Interviewer: What is the target, and where does the binder sit on it?

Designer: It is a polymer-forming cytoskeletal protein from a Cloacimonadota bacterium, possibly just one domain of it. The site is an exposed strand edge and the hydrophobic patch beside it, near the start of the chain.

Interviewer: The target's sequence is: MQKAETMMNILGNGTRFKGNIKVAGSLRIDGEFEGGMTITETLIVGKSGKIKGDLKTKNCIIGGYINGNLKSDEKVELQSGAKFEGELICKKLIIEEGVTFDGNCMMSETKHGEREQKLKPLEKPQKVER

The starting minibinder is: SASLRGEIERLGPDRLRVILTLKSLRNSIELNIDIDPETAEDNKAFVRELMESRAANYGLSTTQVDEFMAELDAAQ

Modelled complex:
Amino acid sequence: MQKAETMMNILGNGTRFKGNIKVAGSLRIDGEFEGGMTITETLIVGKSGKIKGDLKTKNCIIGGYINGNLKSDEKVELQSGAKFEGELICKKLIIEEGVTFDGNCMMSETKHGEREQKLKPLEKPQKVER
Amino acid sequence: SASLRGEIERLGPDRLRVILTLKSLRNSIELNIDIDPETAEDNKAFVRELMESRAANYGLSTTQVDEFMAELDAAQ
Repeated sequence: MQKAETMMNILGNGTRFKGNIKVAGSLRIDGEFEGGMTITETLIVGKSGKIKGDLKTKNCIIGGYINGNLKSDEKVELQSGAKFEGELICKKLIIEEGVTFDGNCMMSETKHGEREQKLKPLEKPQKVER
Repeated sequence: SASLRGEIERLGPDRLRVILTLKSLRNSIELNIDIDPETAEDNKAFVRELMESRAANYGLSTTQVDEFMAELDAAQ
């Protein structure tokens, strides 16, 4: 499946917003945001995007900068050049080469991937430190 | 058929909340934008920019945007 789903972008490069965002669906951010964000599907933080605050998503793809707490119900992908500072909770973490990660990652097993099997415990913060 | 709605809610003497709801076929976005002494400059600029950039697509005239922003300024 391609990225066939429509992605709404409400913060273009050079814009800034403080507050709270709730999305039923997916969202792309290319500007600066500070505050709380709840997204039921995928959050994409573009290369120029900067987020400070608390985020709750299903999936998250990060090309820019996040400072704060991210709780993902499933997958987080940090793309080359991304920077993350703070706490990250997810079930699957993909980190590309050239990512800066300063903080902690707690990987909970997916409910479909048997979270109770903490005995799959090789899932610690992975590929952090580049 | 997309829509954009704006509402102003008073939270306190120096605090307002602008609620922008943007709906498209597949997405519904609700923005709660707090306007207080610390956030007013950035957040009011964001509200205007968003509404102006989307006005034609959402059936808003520039007059409607100006009137909304004037209402916001007057409430503050």

How do they meet?

Designer: All the structures and outcomes here are computed, with a structure prediction model's rating of each interface standing in for a binding measurement. The binder's third strand pairs with the target's edge, as Ser28, Glu30 and Asn32 make backbone hydrogen bonds to target Ala24, Lys22 and Asn20. Between them, binder Ile29, Leu31 and Ile33 rest on hydrophobic side chains. The binder's helix lies alongside, with Phe46 against target Leu11 and Phe17, and Asp42 forming a salt bridge with target Arg16.

Interviewer: We judge each candidate against the working design, the best so far. What happens with the binder mutations Ile29 to Tyr and Arg54 to Trp?

Designer: Together they are predicted to be harmful. Ile29 lies against target Met8 and Val23, while Arg54, on the helix, hydrogen-bonds to the backbone of target Asn9. With both replaced, the binder has no reliable placement. Two large rings may be hard to accommodate, but their effects can't be separated.

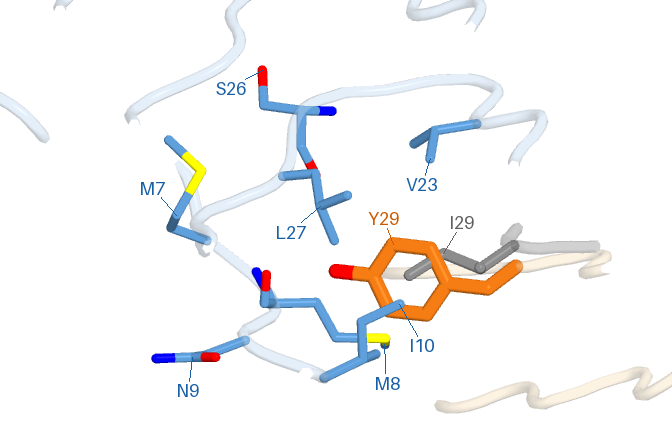
Ile29 to Tyr is overlaid on the earlier pose near target Met8 and Val23, with the old side chain gray, the new one orange and target residues blue. Throughout, dashed lines are the polar contacts of just the one model drawn; the text counts only contacts that most of the models share.

Interviewer: And Ile33 to Gly?

Designer: That is predicted to destabilize the complex. Ile33, on the pairing strand, covers target Phe17. Glycine removes that side chain and loosens the backbone, either of which might explain why this candidate's docking becomes uncertain.

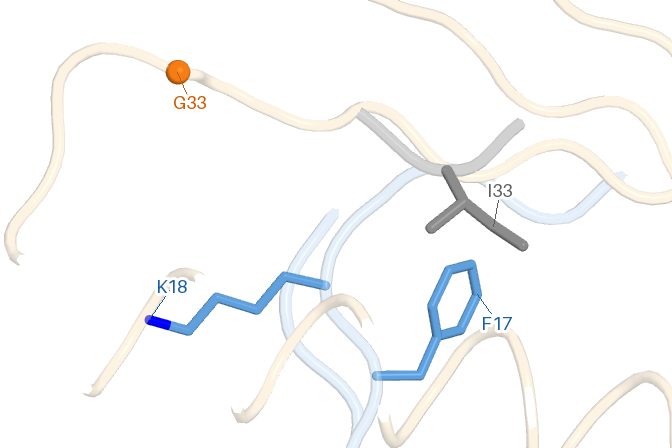
Ile33 to Gly is overlaid on the earlier pose beside target Phe17 and Lys18.

Interviewer: What about Leu22 to Tyr with Glu30 to Gln?

Designer: The pair is predicted to be very harmful. Binder Leu22, on the second strand, only grazes target Met8, and Glu30 pairs its backbone with target Lys22. No dependable pose remains. Tyrosine could crowd its neighbors, and glutamine gives up a negative charge near the lysine, but neither is tested alone.

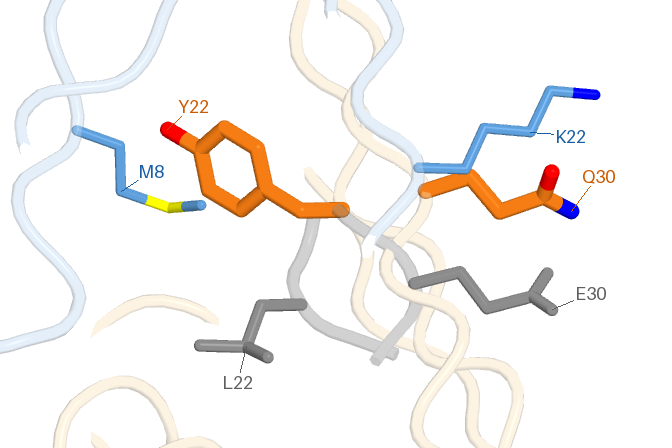
Leu22 to Tyr and Glu30 to Gln appear with target Met8 and Lys22.

Interviewer: How does Ile29 to Asp with Phe46 to Tyr fare?

Designer: This candidate is predicted to destabilize the complex severely. Both original residues touch nonpolar surface, Ile29 at target Met8 and Val23 and Phe46 at target Leu11 and Phe17, and the model cannot place the variant convincingly. Burying a charge or a hydroxyl without a partner is costly, so either could contribute.

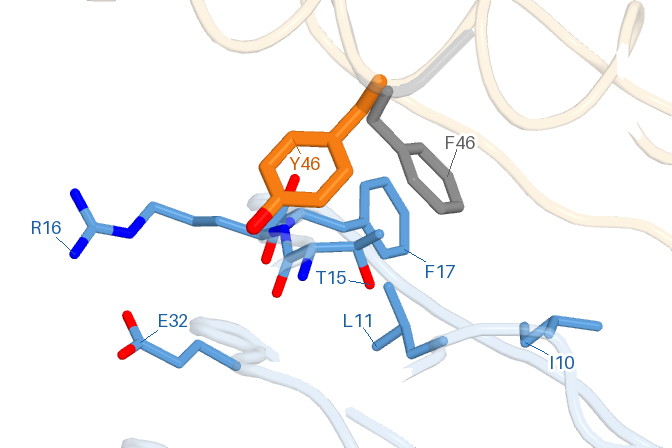
Phe46 to Tyr is overlaid on the earlier pose near target Leu11 and Phe17.

Interviewer: What does Ile29 to Phe do by itself?

Designer: It is predicted to be harmful. Phenylalanine is still hydrophobic, yet the fit against target Met8 and Val23 gives way to an uncertain pose. I infer that shape matters here as well, with a compact, branched side chain suiting the space better than a flat ring.

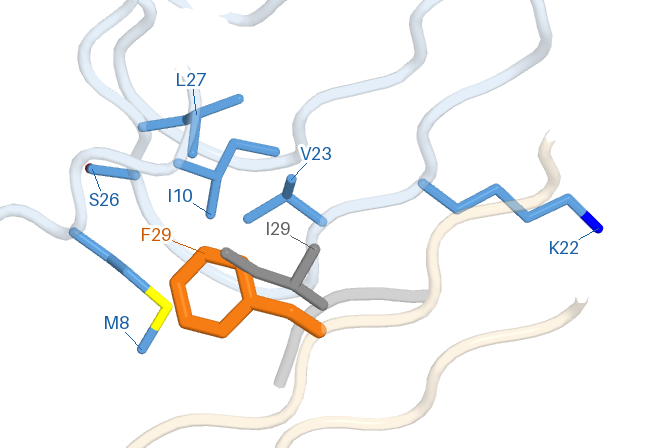
Ile29 to Phe is overlaid on the earlier pose near target Met8, Ile10 and Val23.

Interviewer: And Arg54 to Leu?

Designer: The complex is predicted to be destabilized, and no clear docking emerges. Leucine's side chain cannot donate a hydrogen bond to the backbone of target Asn9, and neither it nor the earlier tryptophan has arginine's flexible reach and charge. Those properties may suit this margin of the site.

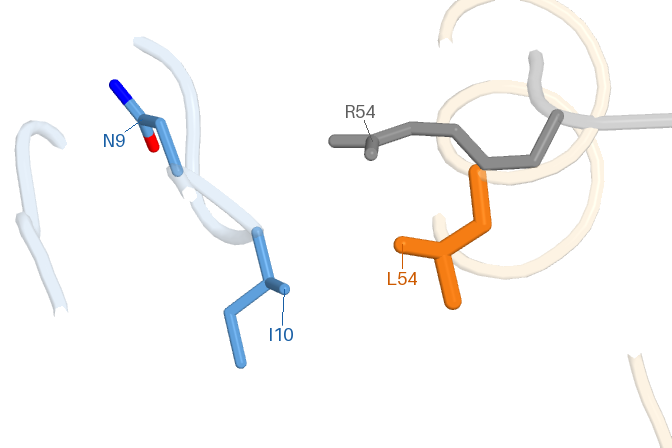
Arg54 to Leu is overlaid on the earlier pose beside target Asn9 and Ile10.

Interviewer: What comes of Asn43 to Gln?

Designer: That mutation is predicted to be helpful. On the helix, Asn43 touches target Lys18 and hydrogen-bonds to its backbone. Glutamine keeps that bond, adds another to the backbone of target Arg16, and lies against target Phe17. Its extra methylene probably gives the amide the reach it needs.

Binder Asp34 also gains a backbone hydrogen bond with target Lys18, and Glu30 and Asn32 settle against target Lys22 and Asn20, although binder Asn27 loses its bond to target Ser26. The working design now carries Gln43.

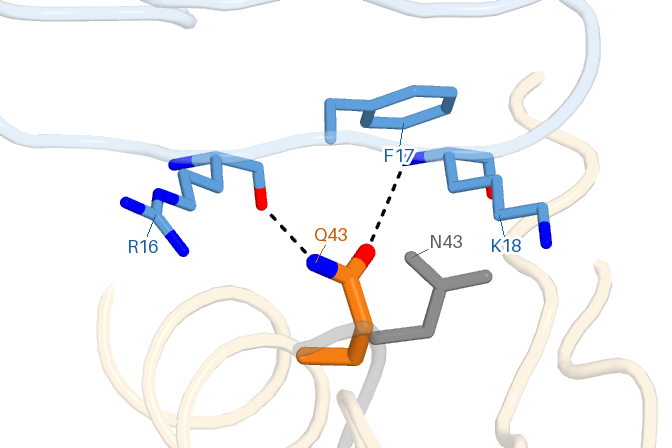
Asn43 to Gln is shown with target Arg16, Phe17 and Lys18.

Interviewer: From there, what about Ile33 to Ser with Ala40 to Thr?

Designer: They are predicted to be strongly harmful, and the pose becomes unreliable. Serine replaces the binder's hydrophobic contact with target Phe17, while Ala40, on the helix, has no consistent contact to lose. The change at 33 is the more direct suspect, but threonine is also a poorer helix former than alanine.

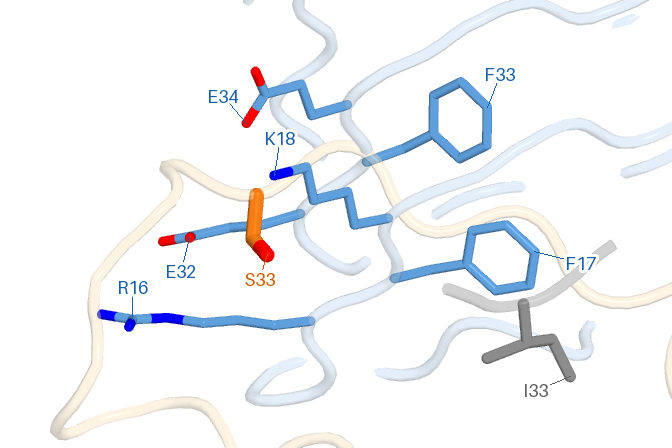
Ile33 to Ser is overlaid on the earlier pose near target Phe17, Lys18 and Phe33.

Interviewer: What is the effect of Leu22 to Asp?

Designer: It is predicted to destabilize the complex greatly. Leu22 makes no lasting target contact in the working design, so the contacts don't explain why the placement is lost. Perhaps leucine supports the binder's own fold, which would also fit the earlier tyrosine result.

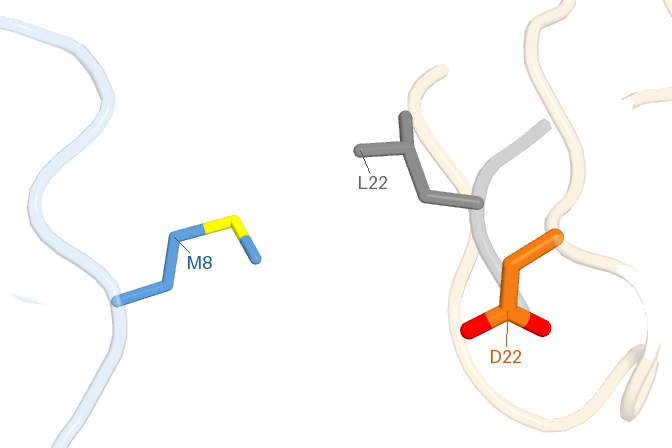
Leu22 to Asp is overlaid on the earlier pose near target Met8.

Interviewer: And Ile29 to Gln?

Designer: This is predicted to be very harmful. Ile29 rests on target Val23, and with a polar amide there the model finds no trustworthy arrangement. Taken with the tyrosine, aspartate and phenylalanine candidates, it suggests that the position needs both nonpolar character and modest size.

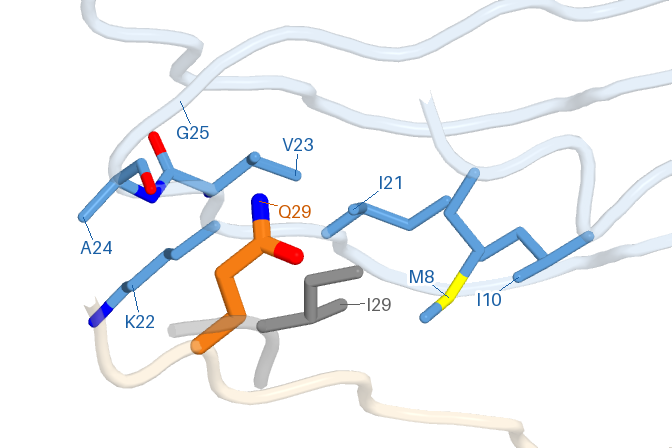
Ile29 to Gln is overlaid on the earlier pose near target Ile21 and Val23.

Interviewer: How does Tyr58 to His turn out?

Designer: It is predicted to be harmful. Neither residue at this helix position touches the target consistently, yet contacts vanish elsewhere: binder Glu30 against target Lys22, the salt bridge from binder Asp36 to target Lys18, and the bond from Gln43 to target Arg16. The effect looks indirect, possibly through how the helix sits on the binder's sheet.

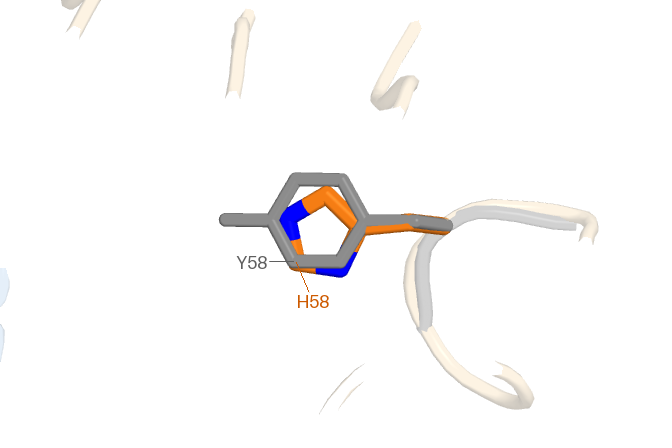
Tyr58 to His is shown with the old binder overlaid on the new pose and no target residue close enough to draw.

Interviewer: What about Glu30 to Ile?

Designer: The mutation is predicted to destabilize the complex sharply. Glu30 both pairs with the backbone of target Lys22 and leans against that residue. Isoleucine generally suits strands, yet the docking is left in doubt. Both it and the earlier glutamine remove a negative charge beside the lysine, so that charge may matter.

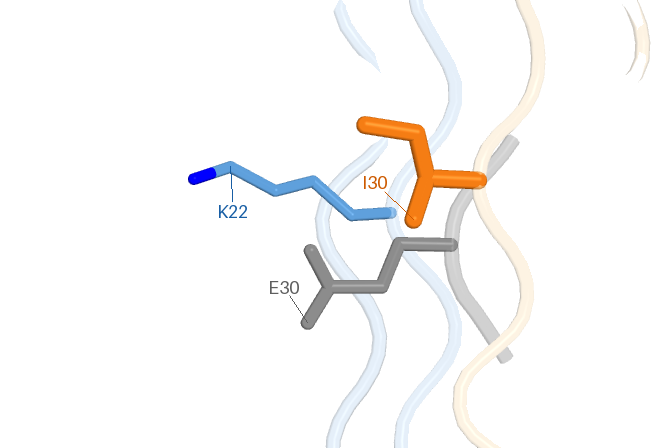
Glu30 to Ile is shown beside target Lys22.

Interviewer: And Asn32 to Thr with Asp36 to Glu?

Designer: That combination is predicted to be harmful. Asn32 pairs with target Asn20, whereas threonine only brushes it. In the following loop, glutamate fails to keep Asp36's salt bridge with target Lys18, despite having the same charge. The binder shifts, and its Glu30, Leu31 and Asp34 lose packing against target Lys22, Phe17 and Lys18. Either mutation could start that movement.

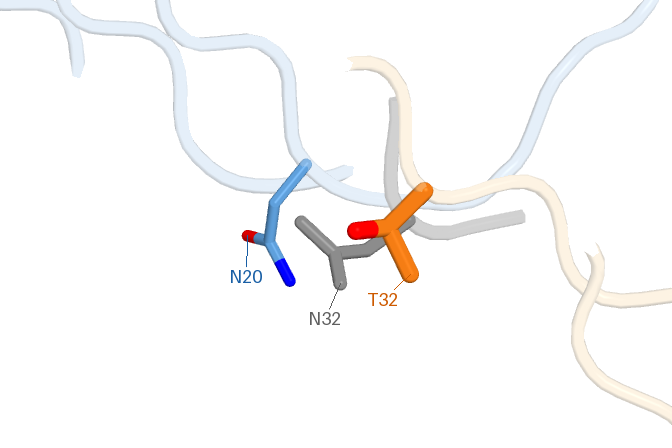
Asn32 to Thr is shown beside target Asn20.

Interviewer: What happens with Gln43 to Ser?

Designer: It is predicted to destabilize the complex. Serine loses the hydrogen bonds to the backbones of target Arg16 and Lys18 and scarcely reaches Phe17. The pose moves, and binder Glu30, Leu31 and Phe46 each give up a contact. With asparagine also trailing glutamine, length seems important here.

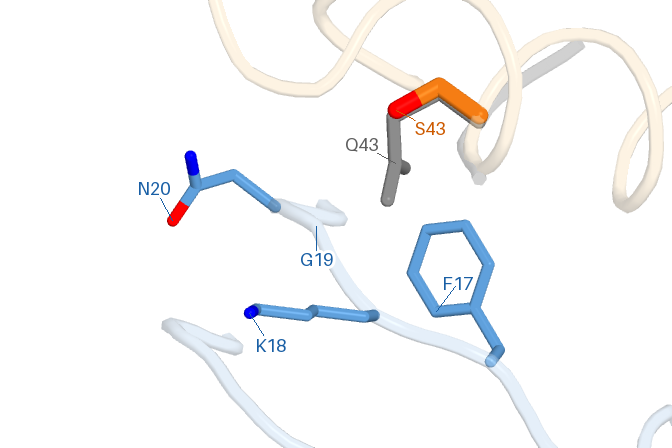
Gln43 to Ser is shown near target Phe17 and Lys18, with the old binder overlaid on the new pose.

Interviewer: How about Phe46 to Ile?

Designer: This candidate is predicted to be harmful. In the working design, the ring spans target Ile10, Leu11, Thr15 and Phe17, while isoleucine reaches only Thr15 and Phe17. Binder Asp34 also leaves target Lys18, and Gln43 loses its bond to Arg16. This broad patch appears to favor a large nonpolar side chain.

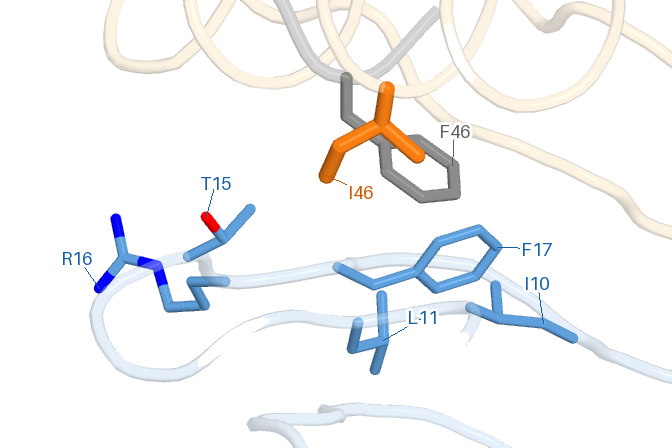
Phe46 to Ile is shown among target Ile10, Leu11, Thr15 and Phe17.

Interviewer: What do Asn32 to Ser and Ile33 to Gly do together?

Designer: They are predicted to stabilize the complex substantially. Serine keeps the backbone bond to target Asn20 without asparagine's packing, and glycine only skims target Phe17, Lys18 and Gly19. The binder settles differently: Ile29 gains contact with target Ile21, Asp42 with Arg16, and Phe46 with target Phe33. In exchange, Glu30 stops leaning on target Lys22, and Asp34 loses its packing and backbone bond with Lys18. Both mutations join the working design.

Interviewer: How does that square with the earlier Ile33 to Gly?

Designer: That candidate still has Asn32 and Asn43. Removing bulk may allow a better seating only when the surrounding residues support it, so neither mutation can take the credit alone.

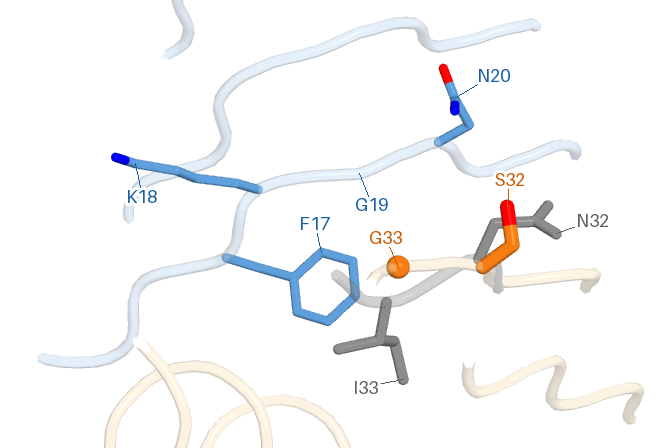
Asn32 to Ser and Ile33 to Gly are shown with target Phe17, Lys18, Gly19 and Asn20.

Interviewer: What about Asp42 to Glu?

Designer: It is predicted to be harmful. Glutamate keeps the packing and salt bridge with target Arg16 and adds a backbone hydrogen bond to it. Binder Asn27 and Val47 gain contacts too, and Gln43 trades its bond to target Lys18 for one to Arg16. Losing that Lys18 bond may outweigh the gains, though the contacts give no clear explanation.

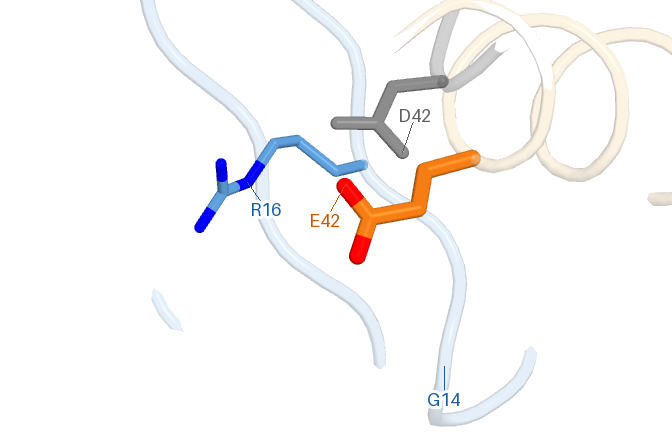
Asp42 to Glu is shown with target Gly14 and Arg16.

Interviewer: And Ala45 to Arg?

Designer: That is predicted to destabilize the complex heavily, leaving no credible pose. Ala45, on the helix, has no regular target contact, so no lost interaction accounts for it. A long, positive side chain might crowd the nearby target surface or compete with target Arg16 for binder Asp42.

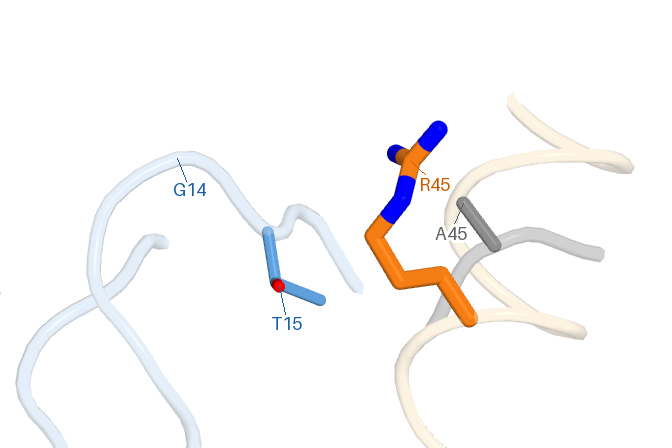
Ala45 to Arg is shown near target Gly14 and Thr15.

Interviewer: Which design comes out best overall?

Designer: The one carrying Asn32 to Ser, Ile33 to Gly and Asn43 to Gln. It is predicted to bind far better than the start, and its interface is modelled with confidence.

Its sequence is: SASLRGEIERLGPDRLRVILTLKSLRNSIELSGDIDPETAEDQKAFVRELMESRAANYGLSTTQVDEFMAELDAAQ

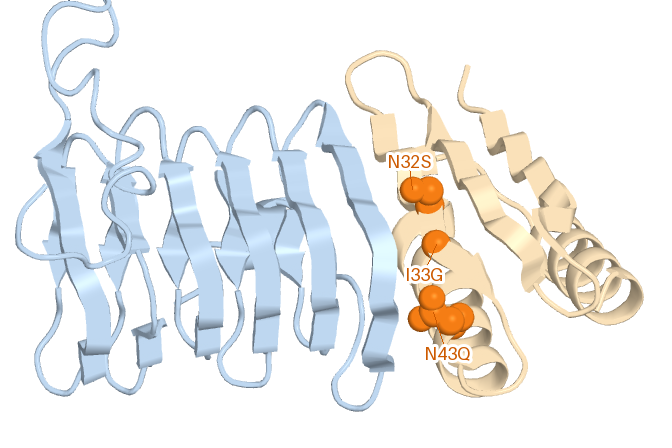
The final complex is shown with the target pale blue, the binder pale orange and the side chains that differ from the start as orange spheres.

Interviewer: So what does this target want from a binder?

Designer: The predictions favor a strand that pairs through binder positions 28, 30 and 32 with target Ala24, Lys22 and Asn20. Compact hydrophobic side chains, Ile29 and Leu31, cover target Val23, Ile21 and Phe17, and glutamate is preferred at 30. Ser32 and Gly33 are favored as a pair, with Gln43 present.

On the helix, they favor Gln43 reaching the backbone of target Lys18, the ring of Phe46 against target Phe17 and Phe33, and the short acid Asp42 at target Arg16. Arginine is preferred at 54, where it ends up against target Met8.

They argue against aromatic or polar residues at 29, shorter side chains at 43, a smaller one at 46, and glycine at 33 on its own in the starting design. They also favor keeping binder Leu22, Ala45 and Tyr58, whose replacements are predicted to be harmful even though these residues have little or no contact with the target.